How can a small helical protein grip a surface that mixes greasy side chains, loop backbone and charges? Burying the grease pays, but any polar group covered along the way needs a new partner. Our target is a bacterial NusG-like N-terminal domain-containing protein, and our binder is a 78-residue minibinder with two helices. Every structure and binding outcome here is a computer prediction, with nothing measured.

The target: MRSALCEVLKMNLWYVIQTKPKRETVADSYLSTKGVEIFSPLIESFTTRNGRMGKELKPLFPGYIFGKFDLEQNYPLVRWGRGVKNVLGFGGYPISISDEVVEVIKERTDTQGIVRIKQKFKPNDVIRIKTGPLKDLLGIFERWASDNERVRVLLNLIGYQPAVEIHYSMIEKVA

The starting binder: QEKRRRRRDRRRDKLMKILRKQFREAKEQFKIRMEFKPKNKKNDEERKERYKEFLEELRKYIIEIFKLLLKVLKILFQ

The predicted pose of the binder on its target:
Amino acid sequence: MRSALCEVLKMNLWYVIQTKPKRETVADSYLSTKGVEIFSPLIESFTTRNGRMGKELKPLFPGYIFGKFDLEQNYPLVRWGRGVKNVLGFGGYPISISDEVVEVIKERTDTQGIVRIKQKFKPNDVIRIKTGPLKDLLGIFERWASDNERVRVLLNLIGYQPAVEIHYSMIEKVA
Amino acid sequence: QEKRRRRRDRRRDKLMKILRKQFREAKEQFKIRMEFKPKNKKNDEERKERYKEFLEELRKYIIEIFKLLLKVLKILFQ
């Protein structure tokens, strides 16, 4: 019984969903469970606590996730969904975003939707320790460790150049 | 060195094309919405006031989208 007109009116488009603060995961889970296609990109954030490096995932766009859905069929479900503050638009009417915007973001994420930022280092690059008990010490990048996450660095201490292995996020290239 | 700068310029141009397309499509979606809105107001001053409200809402939308796309640009150039 579906007519060609009914099929033409069904349009699954991407929208920007504004979430309540720190409720991106709540909104993602709720809407995904209800069958809405959600893209909620994350970024790796590295922290140190008592000199130990911790890894956590944070929303790439705090307060925003992306949803692909048909506005006419799904707007109330999305708009009043758990963790949702609004659907971005104006005049009470949501405005879709182009697929190309979402695709550009997805190109920078892995299959899990995570952005990982790695600096490129070359042997003998001068580096500085950004954080931790060795903060602000200078050294020379030697090579990547076998896990491709830690770096071997030769620190420049007075009369002594020890090698240390630290996470790449703890160093920065000196210009 | 110059090859890296040329790659950054191409990525920036691609993103600017996408941004322009997004704003054009947003304007078109709004024009369609305004054409379907019934006009039961006969006062020209009410039409001018609604148009001013529309422009302010469009400005707010553009600002929010620009903030998101600016972060996308920063990701592309890291």
């Amino acid at each position: 019984m579906r007519s060609a007109l009914c099929e033409v009116l069904k349009m699954n488009l991407w929208y920007v969903i504004q979430t309540k603060p720190k409720r991106e995961t709540v909104a993602d889970s709720y809407l995904s469970t209800k069958g809405v296609e959600i893209f909620s990109p994350l970024i790796e954030s590295f922290t140190t606590r008592n000199g130990r490096m911790g890894k956590e995932l944070k929303p790439l766009f705090p307060g925003y996730i992306f949803g692909k859905f048909d506005l006419e069929q799904n707007y109330p479900l999305v708009r009043w969904g758990r963790g949702v503050k609004n659907v971005l638009g104006f005049g009470g009417y949501p405005i879709s975003i182009s697929d190309e915007v979402v695709e550009v973001i997805k190109e920078r994420t892995d299959t899990q939707g995570i952005v990982r930022i790695k600096q490129k280092f070359k042997p003998n690059d001068v580096i500085r320790i950004k954080t931790g008990p060795l903060k602000d010490l200078l050294g020379i990048f030697e090579r990547w460790a076998s896990d491709n996450e830690r770096v071997r660095v030769l620190l420049n201490l007075i009369g002594y150049q020890p090698a240390v292995e630290i996470h790449y996020s703890m160093i920065e290239k000196v210009a | 060195q110059e090859k890296r700068r040329r790659r950054r310029d191409r990525r920036r141009d691609k993103l600017m094309k996408i941004l322009r397309k997004q704003f054009r499509e947003a304007k078109e979606q709004f024009k369609i919405r305004m054409e379907f809105k019934p006009k039961n107001k006969k006062n020209d001053e009410e039409r001018k006031e609604r148009y001013k409200e529309f422009l302010e809402e469009l400005r707010k939308y553009i600002i929010e989208i620009f903030k998101l796309l600016l972060k996308v640009l920063k990701i592309l150039f890291q």

We begin with R33L in the binder's first helix, and L68F and I75K in its second. The starting design has no reliable placement on the target, so the old residues have no known partners. Suppose I claim that this mutant and the start bind about equally: true or false? False; the mutant is predicted to bind worse. It finds no reliable placement either, and we cannot single out an edit.

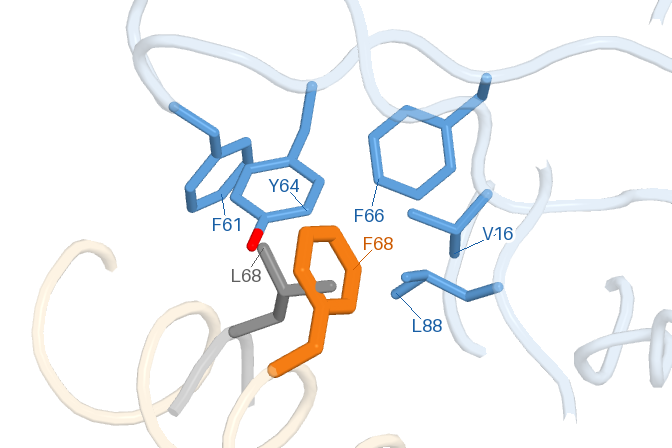
L68F near target F61, Y64 and F66, with the old side chain gray, the new one orange and target residues blue. These views use one predicted model apiece and draw its polar contacts as dashes; the description keeps to bonds found in a majority of the models.

How does K14R, at a first-helix lysine with no established partner, look for binding? Unremarkable, with predicted binding about the same. The placement stays uncertain, and keeping the positive charge plausibly changes little. We keep the starting design.

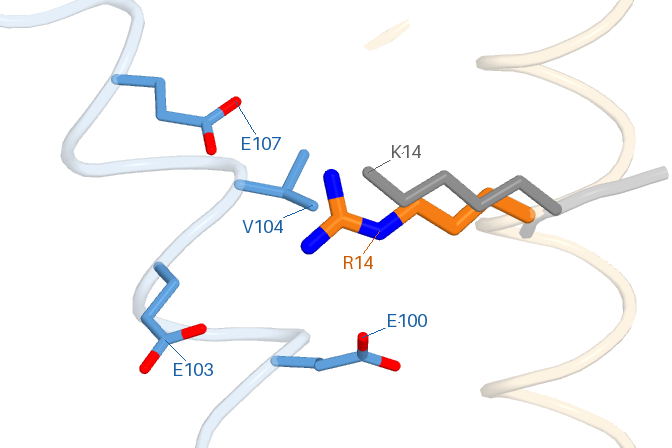
K14R with target E100, E103, V104 and E107.

L58F, I65S and I75Q all alter the second helix, where contacts are still unknown. How is predicted binding affected? Negatively. No trustworthy pose appears. Trading two isoleucines for polar residues could weaken the helix's hydrophobic packing, but that is conjecture.

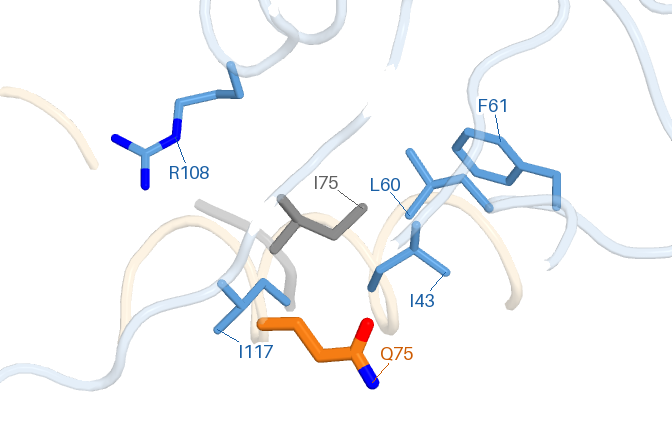
I75Q with target I43, L60, F61 and I117.

Now take L68G alone, again with no contacts to guide you. Is the mutant likely to gain or lose affinity? The prediction is a loss, with the binder still unplaced. Glycine removes the side chain and tends to loosen helices, and either effect could matter.

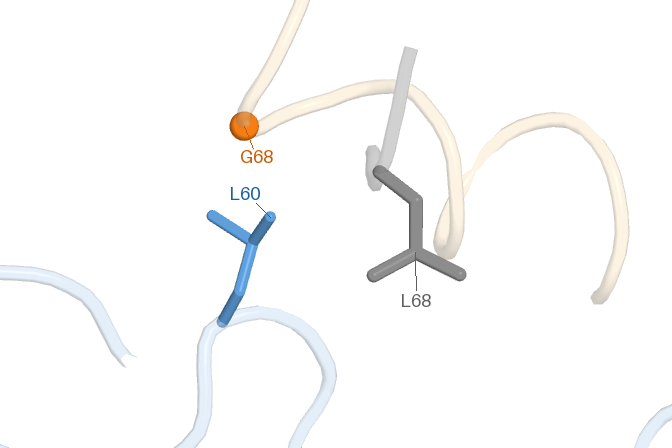
L68G near target L60, with the old binder laid onto the new pose.

Which direction does predicted binding move with R33Y, which swaps an arginine of unknown role for an aromatic ring? Downward. Without a dependable pose, there are no contacts to explain why.

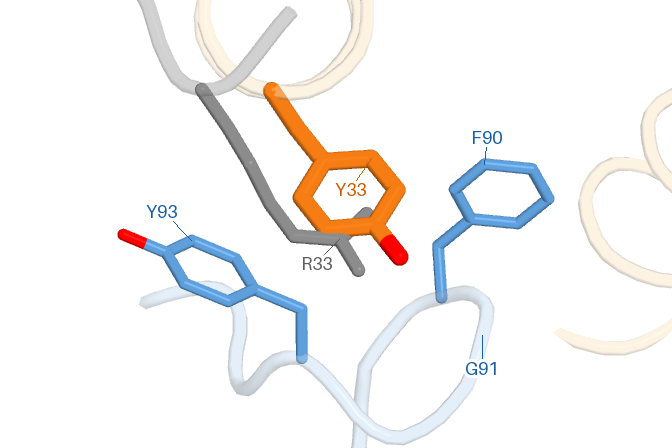
R33Y with target F90, G91 and Y93.

Q22L changes the first helix, while L68K and L76W change the second, all at positions without defined partners. Do they compromise recognition of the target? Yes, predicted recognition suffers. The pose remains unresolved, and any of these edits could be responsible. The start is still the running best.

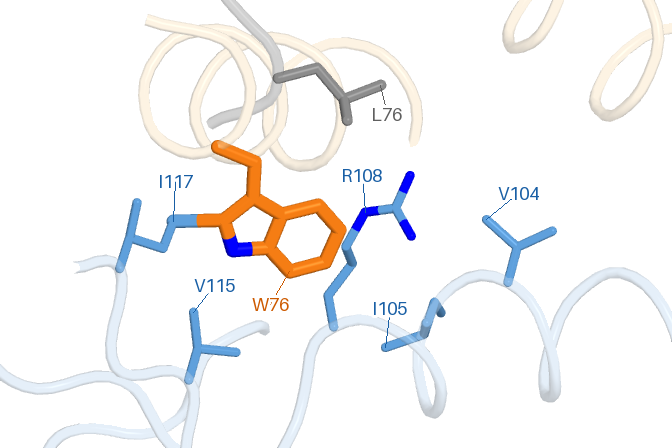
L76W with target V104, I105 and R108, the old binder laid onto the new pose.

E25Y replaces a first-helix glutamate whose contacts are likewise unknown. True or false: this mutant and the running best bind about equally? False; the mutant is predicted to bind better. The binder now has a credible pose, yet Y25 only grazes target I95 and S96, too little to explain the gain. Perhaps an uncharged ring sits more comfortably beside this loop than a carboxylate does. We carry E25Y forward.

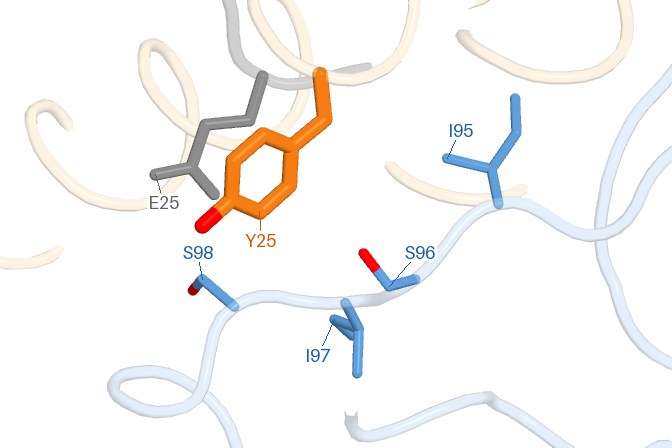
E25Y with target I95, S96, I97 and S98.

Next come Q22V, E57L and Y61W. Binder Q22 hydrogen-bonds to the backbone of target S96 and S98 and rests against I97. Binder E57 lies against target F90 and bonds to the backbone of G91, while binder Y61 covers target L88, G89, F90 and I95. How does this combination look? Very poor; predicted binding deteriorates sharply, and the pose is lost. Valine and leucine side chains cannot make those hydrogen bonds, and tryptophan may crowd the loop, though we cannot separate these effects.

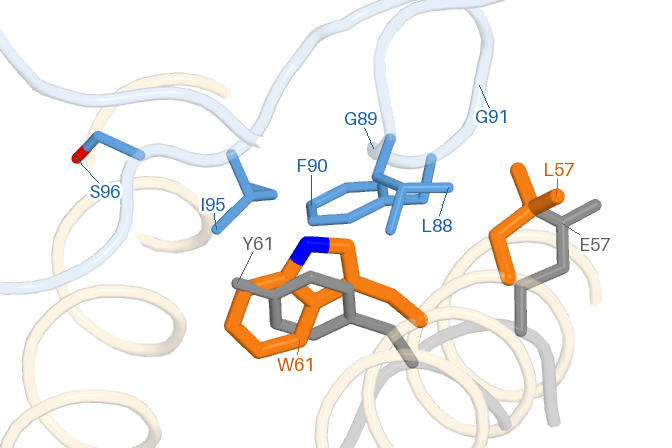
Y61W and E57L with target L88, G89, F90, G91 and I95.

In the second helix, binder E64 hydrogen-bonds to target Y64 and touches target L88. How is predicted binding affected by E64I? Positively. The isoleucine nestles against both residues, suggesting that nonpolar contact here is worth more than a hydrogen bond from a charge that is costly to bury. Elsewhere, binder R33 gains bonds to the backbone of target F90 and Y93, binder I75 reaches target I43, and binder L76 leaves target V104. E64I joins the running best.

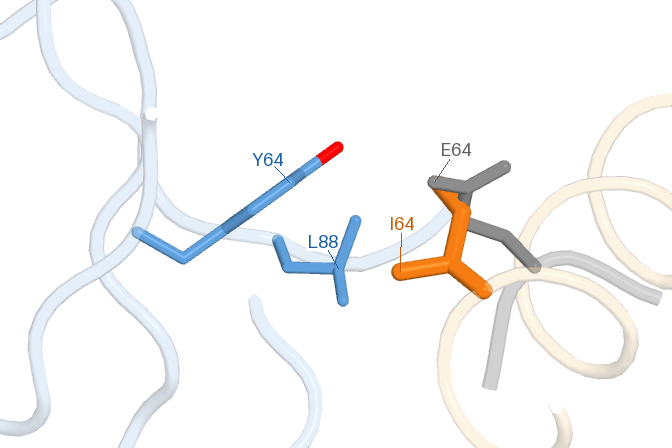
E64I with target Y64 and L88.

With binder I64 against target Y64 and L88, is I64Y likely to gain or lose affinity? It is predicted to lose a great deal, and no reliable pose survives. Since isoleucine beats both glutamate and tyrosine, this spot probably suits a compact nonpolar side chain.

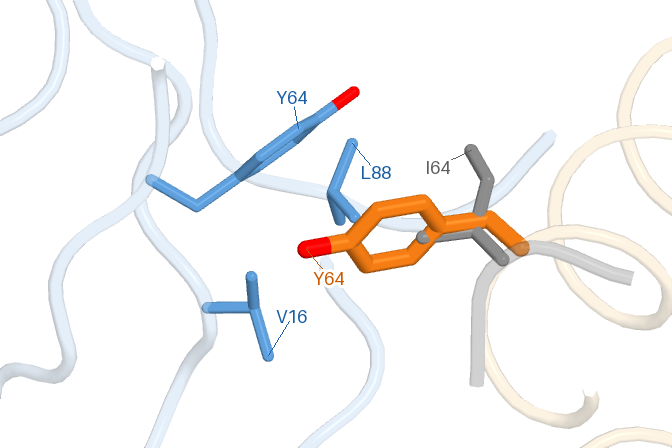
I64Y with target V16, Y64 and L88.

Consider R33V, K71H and F77Y. Binder R33 bonds to the backbone of target F90, Y93 and P94 and leans on Y93 and I95. Binder K71 bonds to the backbone of target L60 and touches F61, and binder F77 meets target R108. Which way does predicted binding move? Steeply downward, and the placement becomes uncertain. Losing the arginine's reach and hydrogen bonds is a plausible cause, but the other edits may contribute.

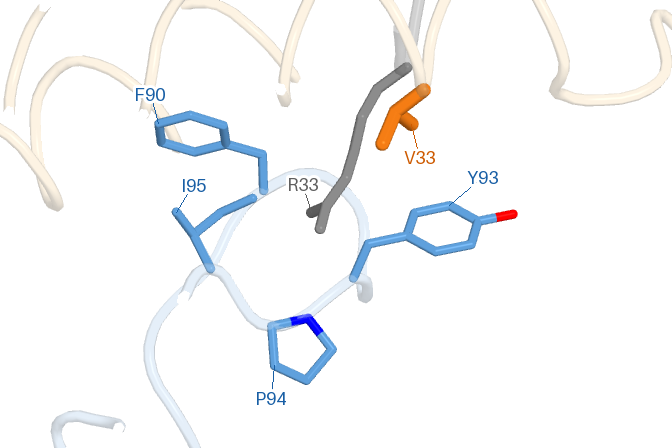
R33V with target F90, Y93, P94 and I95.

Now combine R11F, L68M and K71H. Binder R11, in the first helix, sits near the like charge of target R108. Binder L68 touches target F61, as does K71, with its bond to the target's L60 backbone. Is recognition compromised? No, predicted recognition improves greatly. F11 lies against target V104 and R108, M68 reaches target F61, Y64 and F66, and H71 rests on target L60 and F61.

Relieving repulsion and fitting flexible methionine among aromatic rings could both help, though no edit is isolated. Binder A26 and F54 also gain contact with target I95 and F90, respectively, and binder Y61 bonds to the I95 backbone. Meanwhile, binder Q29 leaves target I95, and binder R33 gives up its bonds to target F90 and Y93. All three edits go forward.

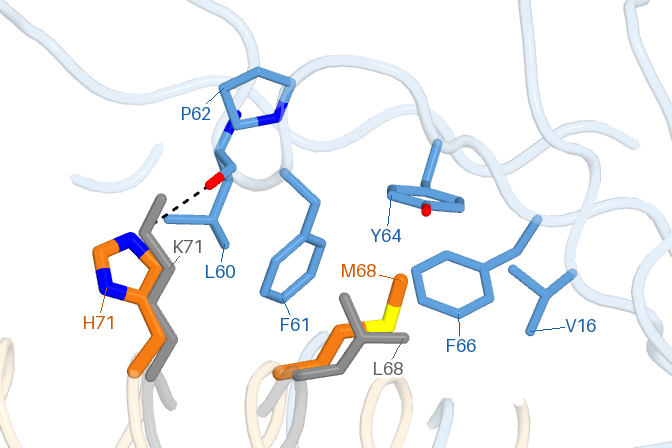
L68M and K71H with target L60, F61, Y64 and F66.

Q1M changes the binder's tip, which has no lasting contact with the target. Would it be true to say that this mutant and the running best bind about equally? True, as predicted. M1 touches target A175, but contact between chain ends is probably too loose to matter. We keep Q1.

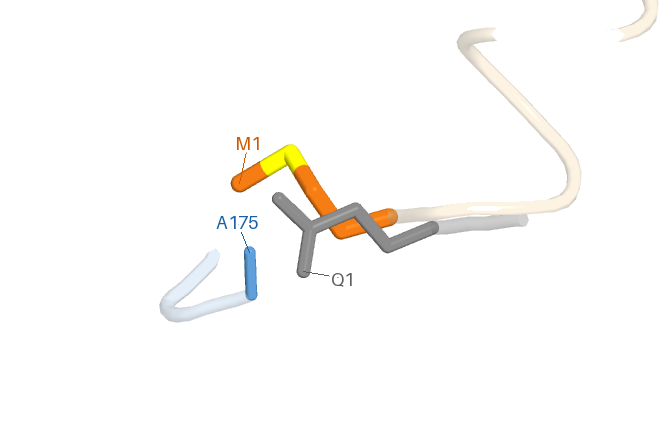
Q1M with target A175.

Binder Q29, in the first helix, just brushes target F90. How does Q29M look for binding? Poor; predicted binding deteriorates. Methionine also only skims F90, so the contacts leave the loss unexplained. Q29 stays.

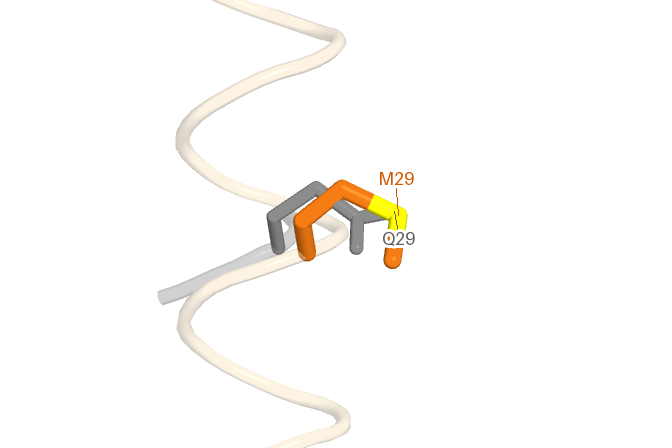
Q29M, with no target residue close enough to be drawn.

Take Q22L, R33S and M68L. Binder Q22 still bonds to the backbone of target S96 and S98 and touches I97. Binder R33 lies against target F90 and Y93, and binder M68 against target F61, Y64 and F66. How is predicted binding affected? Very negatively, and the binder loses its defined pose. The edits remove hydrogen-bonding groups, shorten a long side chain and undo the methionine, so the blame cannot be assigned.

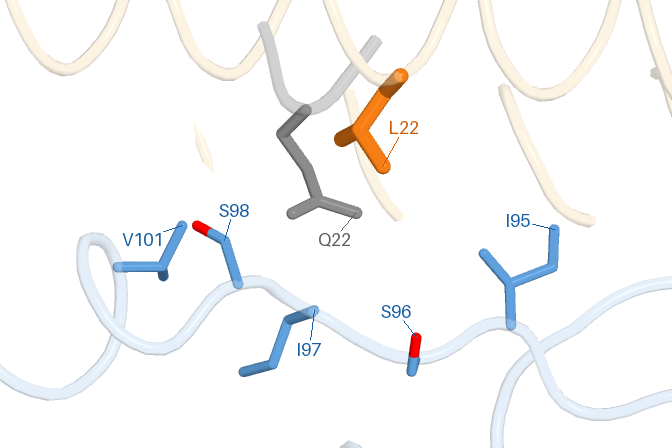
Q22L with target I95, S96, I97 and S98, the mutant laid onto the earlier design's pose.

The best design overall carries R11F, E25Y, E64I, L68M and K71H. It has a confidently modelled interface and is predicted to bind far better than the start.

Its sequence: QEKRRRRRDRFRDKLMKILRKQFRYAKEQFKIRMEFKPKNKKNDEERKERYKEFLEELRKYIIIIFKMLLHVLKILFQ

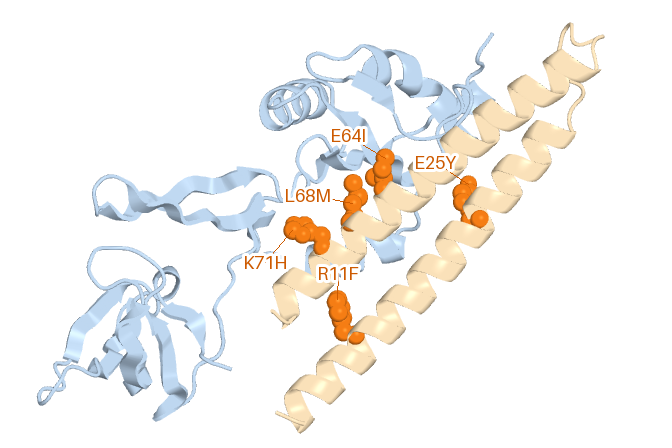
The final complex, with the target pale blue, the binder pale orange and side chains that differ from the start as orange spheres.

So what does this target want? The predictions favor nonpolar cover for its aromatic patch: compact isoleucine at binder position 64 and, less certainly, methionine at 68 and histidine at 71. Along the target helix bearing V104, the model places binder F11, L15 and I18, flanked by salt bridges from binder K14 and K21 to target E107 and E100.

Along the target stretch from L88 to S98, the predictions favor rings together with hydrogen-bonding groups. Tyrosine at binder position 25 helps on its own, F30 and F54 meet target F90, and binder Q22, E57 and Y61 bond to the target backbone. Keep binder Q29 and R33 too, since every mutant replacing either fares worse in the model, though most changed other positions as well.

The predictions argue against tyrosine or glutamate at binder position 64 and glycine at 68. More tentatively, they discourage a positive charge at 11 facing target R108, and greasy substitutes for the side chains that bond to the target's backbone.